# Mutating a nanobody against a flea galectin

The target is a galectin from fleas (Pulicidae): MSFFDIFQECCGKSGLPPDITQKPPMPAPPTNHFIGHVPRPLRHGDVVVIKGTVAEEPEKFSINLCCDHHYPPRDIAYHSKTIFGDDDHVVTNQKVGNEWQEQSEPHSNPFQPGSDFTVTIHLNEDGIVTYEGHSNYLHECQHSHDVADVKTVQVWHDVQRVRELTFRFAD

The starting binder is a nanobody (VHH): QVQLVESGGGLVQAGGSLRLSCAASGFSVSNYIMYWYRQAPGKEREWVAAIDDIFDTAEYADSVKGRFTISRDNAKNTVYLQMNSLKPEDTAVYYCYVKARSSYWGQGTQVTVSA

Both chains are numbered sequentially, without an antibody numbering scheme. None of these binders has been made or assayed, and all structures and binding effects are computed.

## The site

The site spans strands and loops of the galectin. In the starting model, the binder's CDR1 meets target Lys60, Lys81, Ile83 and His89. CDR2 reaches the same lysines and a ring-rich patch that includes target Tyr71, Pro72, Trp100 and Trp156. CDR3 forms salt bridges with target Asp87 and Glu105.

Each mutant is built on, and compared with, the current lead, initially the starting binder.

## I54S+A100T+R101I

In this binder, I54S+A100T+R101I is predicted to boost binding. In CDR2, Ser54 keeps the contact with target Trp156 but loses His157. In CDR3, Thr100 only grazes the target, while Ile101 gives up arginine's salt bridge to target Asp87 and packs against Asp87 and His89.

The pose also shifts. Binder Ile33 now meets target Trp100 as Phe55 leaves it, Lys99 gains backbone hydrogen bonds with target Gln103, and Asn31 loses its bond to target Glu59. No single mutation can take the credit, and all three enter the current lead.

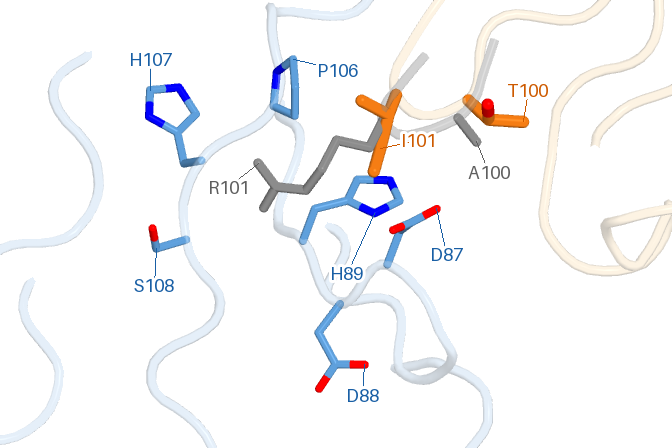
R101I and A100T near target Asp87, His89 and Pro106, with old side chains gray, new ones orange and target residues blue. The close-ups each come from a single predicted structure, whose polar contacts are dashed; a bond that most other predictions lack is treated as absent in the text.

## D52L+I101V

The D52L+I101V mutant is expected to bind far less avidly than the current lead, and it yields no reliable pose. Binder Asp52 hydrogen-bonds to target Trp100, which a leucine side chain cannot do. That loss is a plausible cause, although valine also trims the side chain facing target Asp87 and His89.

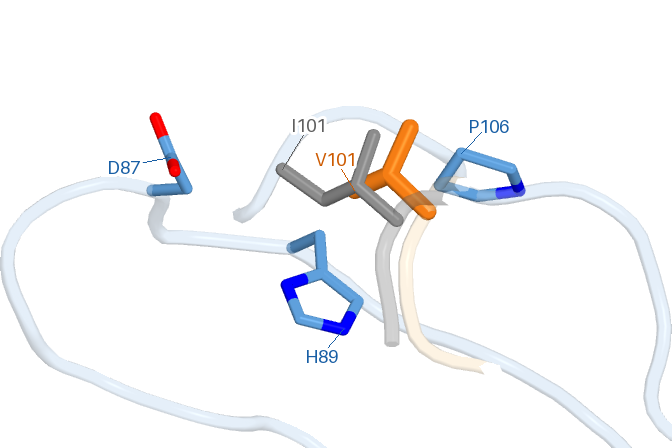
I101V, laid onto the earlier pose, beside target Asp87, His89 and Pro106.

## S54T+I101V

The prediction for S54T+I101V is reduced affinity. Thr54 adds packing on target Trp100, Val101 keeps target Asp87 and His89 and touches Pro106, and binder Phe55 reaches target Lys95. These added contacts do not explain the decline.

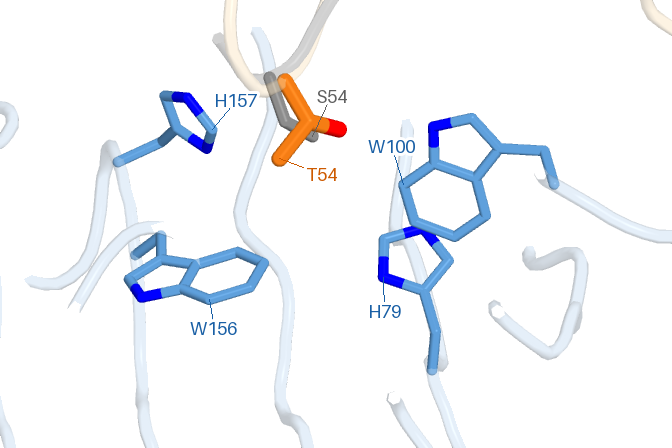
S54T among target His79, Trp100, Trp156 and His157.

## S54P+F55L+T100V

For this binder, S54P+F55L+T100V is predicted to hinder binding severely, leaving no dependable model of the complex. Binder Phe55 normally lies against target Tyr71, Pro72, Pro73 and Trp156. Leucine lacks its flat aromatic face, and proline at 54 may distort CDR2. Val100 alters a position with only glancing contact.

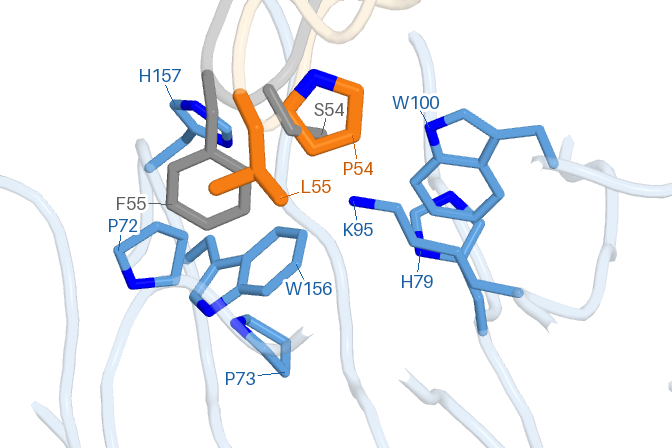
F55L and S54P near target Pro72, Pro73 and Trp156.

## I33F+I101R

I33F+I101R greatly reduces predicted binding. Phe33, in CDR1, still packs on target Trp100, and Arg101 restores the salt bridge to target Asp87 and a hydrogen bond to the Asp88 backbone. However, binder Lys99 loses its backbone bonds with target Gln103. One possibility is that the larger side chains unseat CDR3.

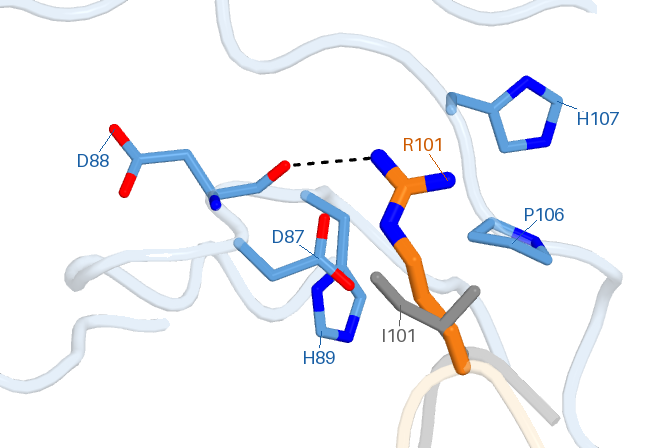
I101R beside target Asp87, Asp88 and His89.

## T57H+E59K

The T57H+E59K mutant should, by computation, bind less avidly than the current lead. In CDR2, His57 gains a hydrogen bond to target Lys95, where threonine only brushed Pro72 and Asn98. Lys59 removes the like-charge clash with target Glu99 but forms no salt bridge, and the hydrogen bond to target Asn98 disappears. The exchanges apparently fail to pay for themselves.

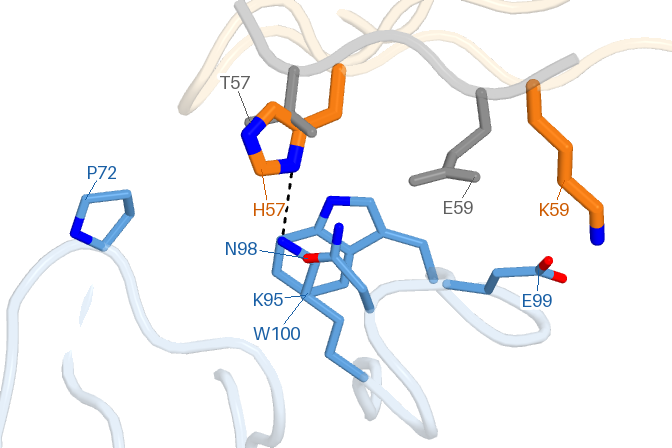
E59K and T57H near target Lys95, Asn98 and Glu99.

## D53E+F55Y

D53E+F55Y is modelled as strongly affinity-reducing, with no trustworthy pose. Binder Asp53 bridges target Lys60 and Lys81, and glutamate moves that charge outward by a methylene. Tyrosine adds a hydroxyl to the ring resting on target Tyr71 and Trp156. Both mutations are conservative, which suggests that at least one position demands a close fit.

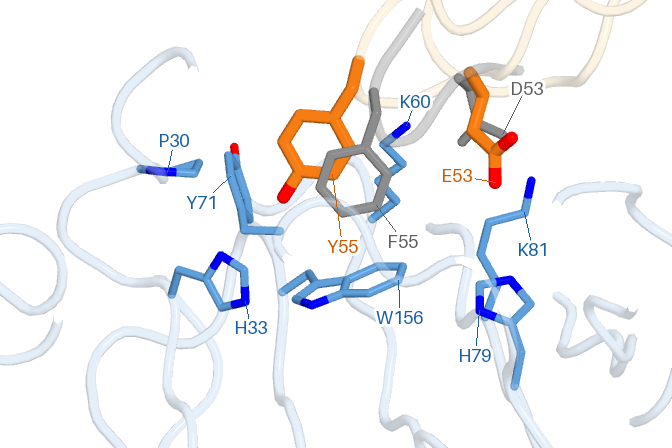
F55Y and D53E, laid onto the earlier pose, near target Lys60, Tyr71, Lys81 and Trp156.

## T57D+A58T

For this binder, T57D+A58T is expected to hinder binding. Asp57 forms a new salt bridge with target Lys95, while binder position 58 makes no lasting contact before or after. The contacts leave the result unexplained, though an exposed salt bridge often barely repays the cost of shedding water.

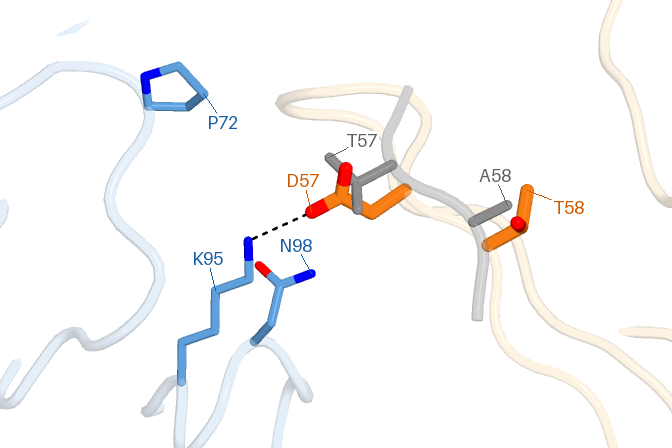
T57D and A58T near target Pro72, Lys95 and Asn98.

## S54Y+I101K

In this binder, S54Y+I101K reduces predicted binding. Tyr54 hydrogen-bonds to target His79 and spreads across Lys81, Trp100, Trp156 and His157. Lys101 forms a salt bridge with target Asp87. The richer contacts do not account for the loss, though a bulky ring may crowd this recess.

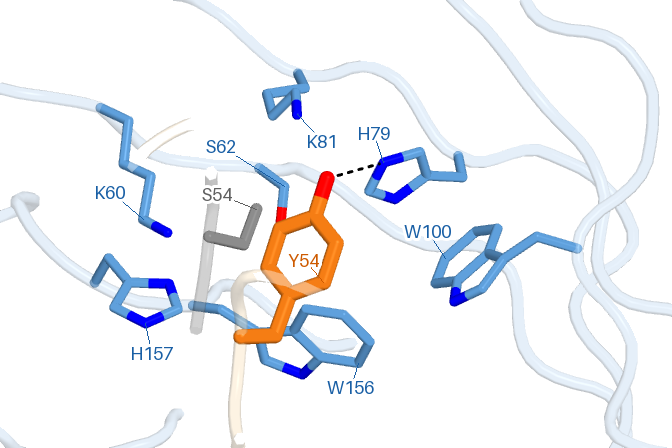
S54Y among target His79, Lys81, Trp100, Trp156 and His157.

## S30Q+D52E+T100N

The S30Q+D52E+T100N mutant is predicted to bind far less avidly than the current lead, and no convincing pose emerges. Binder Ser30 bonds to target Lys60 through backbone, and Thr100 hardly touches the target. Suspicion therefore falls on Glu52, which may be too long to preserve the hydrogen bond to target Trp100.

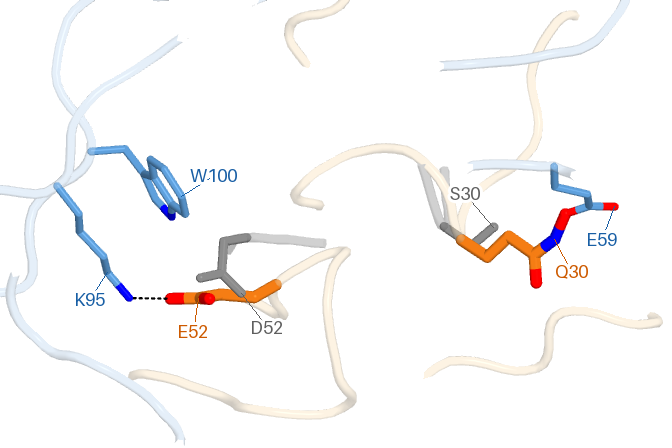
D52E and S30Q near target Glu59, Lys95 and Trp100.

## S54E+F55P

Computation marks S54E+F55P as strongly affinity-reducing, without a credible pose. Proline removes the aromatic ring that rests on target Tyr71, Pro72 and Trp156 and constrains the CDR2 backbone. Glu54 also brings a long, charged side chain toward target Trp156, so either mutation could contribute.

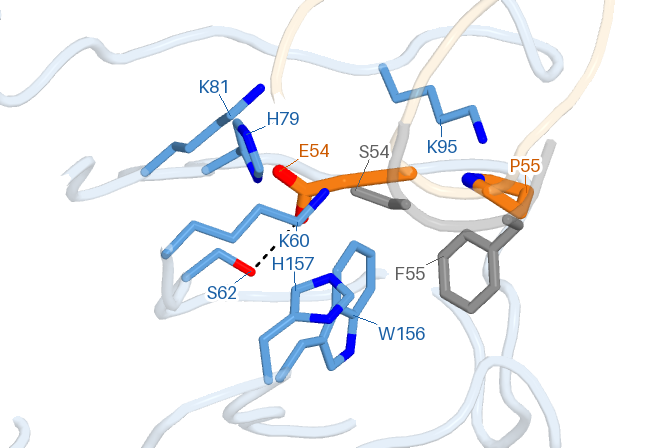
S54E and F55P near target Lys60, Lys95, Trp156 and His157.

## Y32L+D52K+I101V

Y32L+D52K+I101V is predicted to hinder binding greatly, and the binder cannot be placed with confidence. Leu32 removes the CDR1 ring that packs on target Ile83 and His89, and Val101 shortens another partner of His89. Lys52 reverses the charge beside target Trp100, probably a poor match for a surface bearing several lysines.

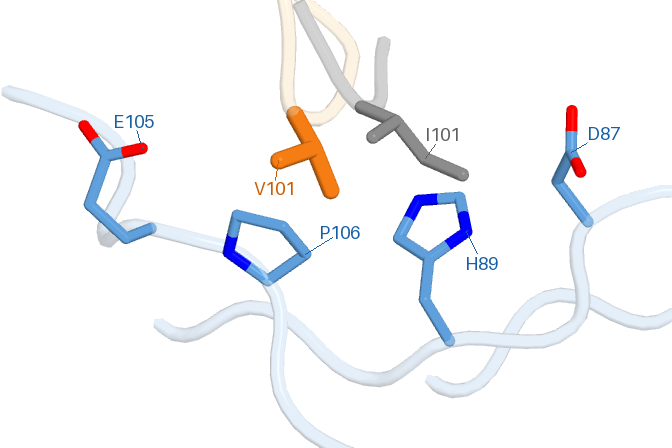
I101V, laid onto the earlier pose, near target Asp87, His89 and Pro106.

## I33P+I101R

In this binder, I33P+I101R sharply reduces modelled binding. Pro33 loses isoleucine's packing on target Trp100 and merely skims Lys81. Arg101 again bonds to target Asp87 and Asp88. Lost packing or a distorted CDR1 may be responsible, but arginine's own effect cannot be separated.

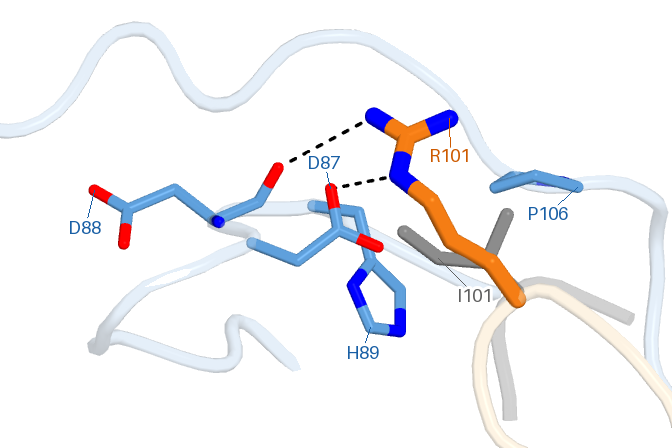
I101R beside target Asp87, Asp88, His89 and Pro106.

## S54D+E59S

The S54D+E59S mutant is expected to bind more avidly than the current lead. Asp54 keeps the packing on target Trp156 and adds both packing and a hydrogen bond with His157. Ser59 gives up the hydrogen bond to target Asn98 but removes the negative charge near target Glu99. Binder Phe55 loses target Pro73.

The new hydrogen bond and the relieved repulsion may each help. Both mutations are carried into the current lead.

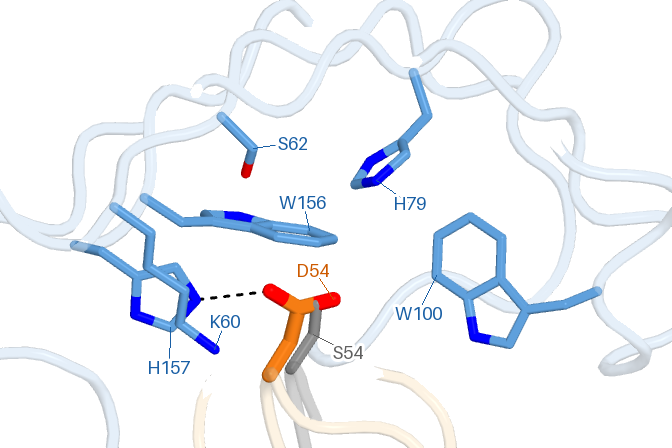
S54D near target Lys60, His79, Trp156 and His157.

## I33R+D54E+I101R

I33R+D54E+I101R is predicted to be strongly affinity-reducing. Arg33 only brushes target Trp100, where isoleucine packed. Glu54 keeps the bond to target His157 and gains a salt bridge with Lys60, and Arg101 pairs with target Asp87. Meanwhile, binder Asp53 and Lys99 lose their backbone bonds with target Lys60 and Gln103, respectively. The longer side chains may gain their salt bridges at the expense of close loop seating.

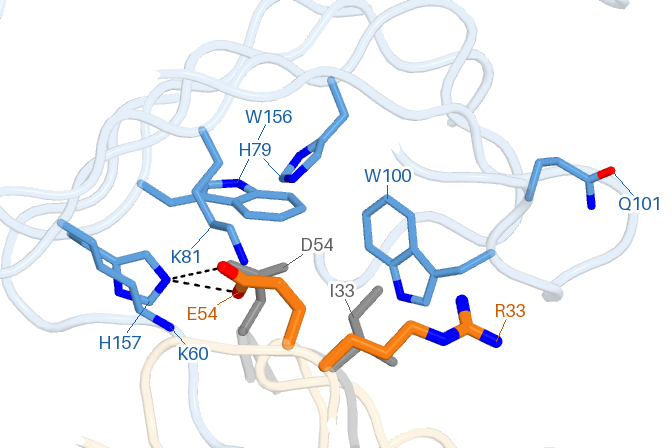
D54E and I33R near target Lys60, Trp100, Trp156 and His157.

## D52V+D53Y+D56V

For this binder, D52V+D53Y+D56V is expected to hinder binding severely, and no reliable pose is found. Val52 cannot supply the side-chain hydrogen bond to target Trp100, and Tyr53 cannot form salt bridges with target Lys60 and Lys81. Binder Asp56 had no persistent contact, so the other two mutations are the likelier causes.

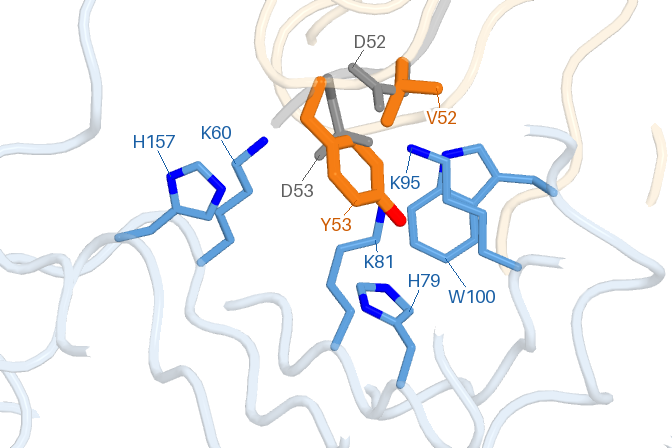
D53Y and D52V, laid onto the earlier pose, near target Lys60, Lys81 and Trp100.

## The resulting design

The best design carries I54D+E59S+A100T+R101I: QVQLVESGGGLVQAGGSLRLSCAASGFSVSNYIMYWYRQAPGKEREWVAAIDDDFDTASYADSVKGRFTISRDNAKNTVYLQMNSLKPEDTAVYYCYVKTISSYWGQGTQVTVSA

It is predicted to bind far better than the starting binder, although confidence in its modelled interface is only moderate.

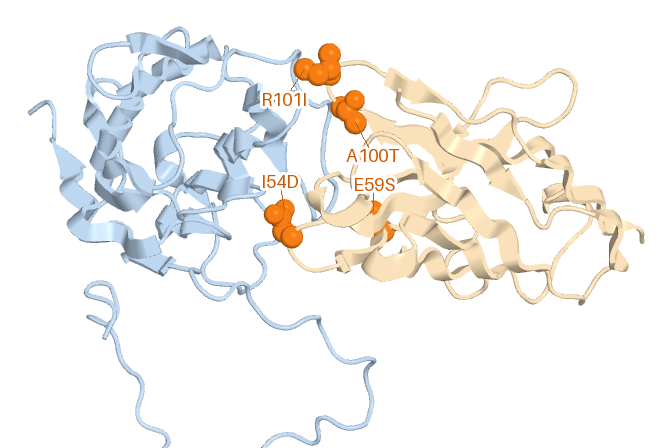
The whole final complex, with the target pale blue, the binder pale orange and side chains that differ from the start as orange spheres.

## What this target wants from a binder

Because every mutant combines mutations, preferences at single positions remain inferences. The predictions favor a CDR2 built on short acidic side chains and an aromatic ring: Asp52 against target Trp100, Asp53 between target Lys60 and Lys81, and Phe55 on target Tyr71, Pro72 and Trp156. Every mutant altering 52, 53 or 55 loses its reliable pose, even with conservative replacements. Binder position 54 appears to suit a short, unbranched-at-the-β-carbon polar residue, best of all aspartate reaching target His157. At binder position 59, small, neutral serine accompanies the best result.

In CDR1, the models favor keeping Ser30 and Asn31 with their backbone bonds to the target lysines, aromatic Tyr32 on target Ile83 and His89, and aliphatic Ile33 on target Trp100. In CDR3, they favor Lys99, which pairs with target Glu105 and bonds to Gln103, and hydrophobic Ile101 against target Asp87, His89 and Pro106.

The predictions argue against prolines in the contact loops, longer side chains at binder positions 52 to 54, and replacing Ile33. They also discourage adding salt bridges for their own sake, since those from binder positions 54, 57 and 101 all appear in mutants with weaker predicted binding.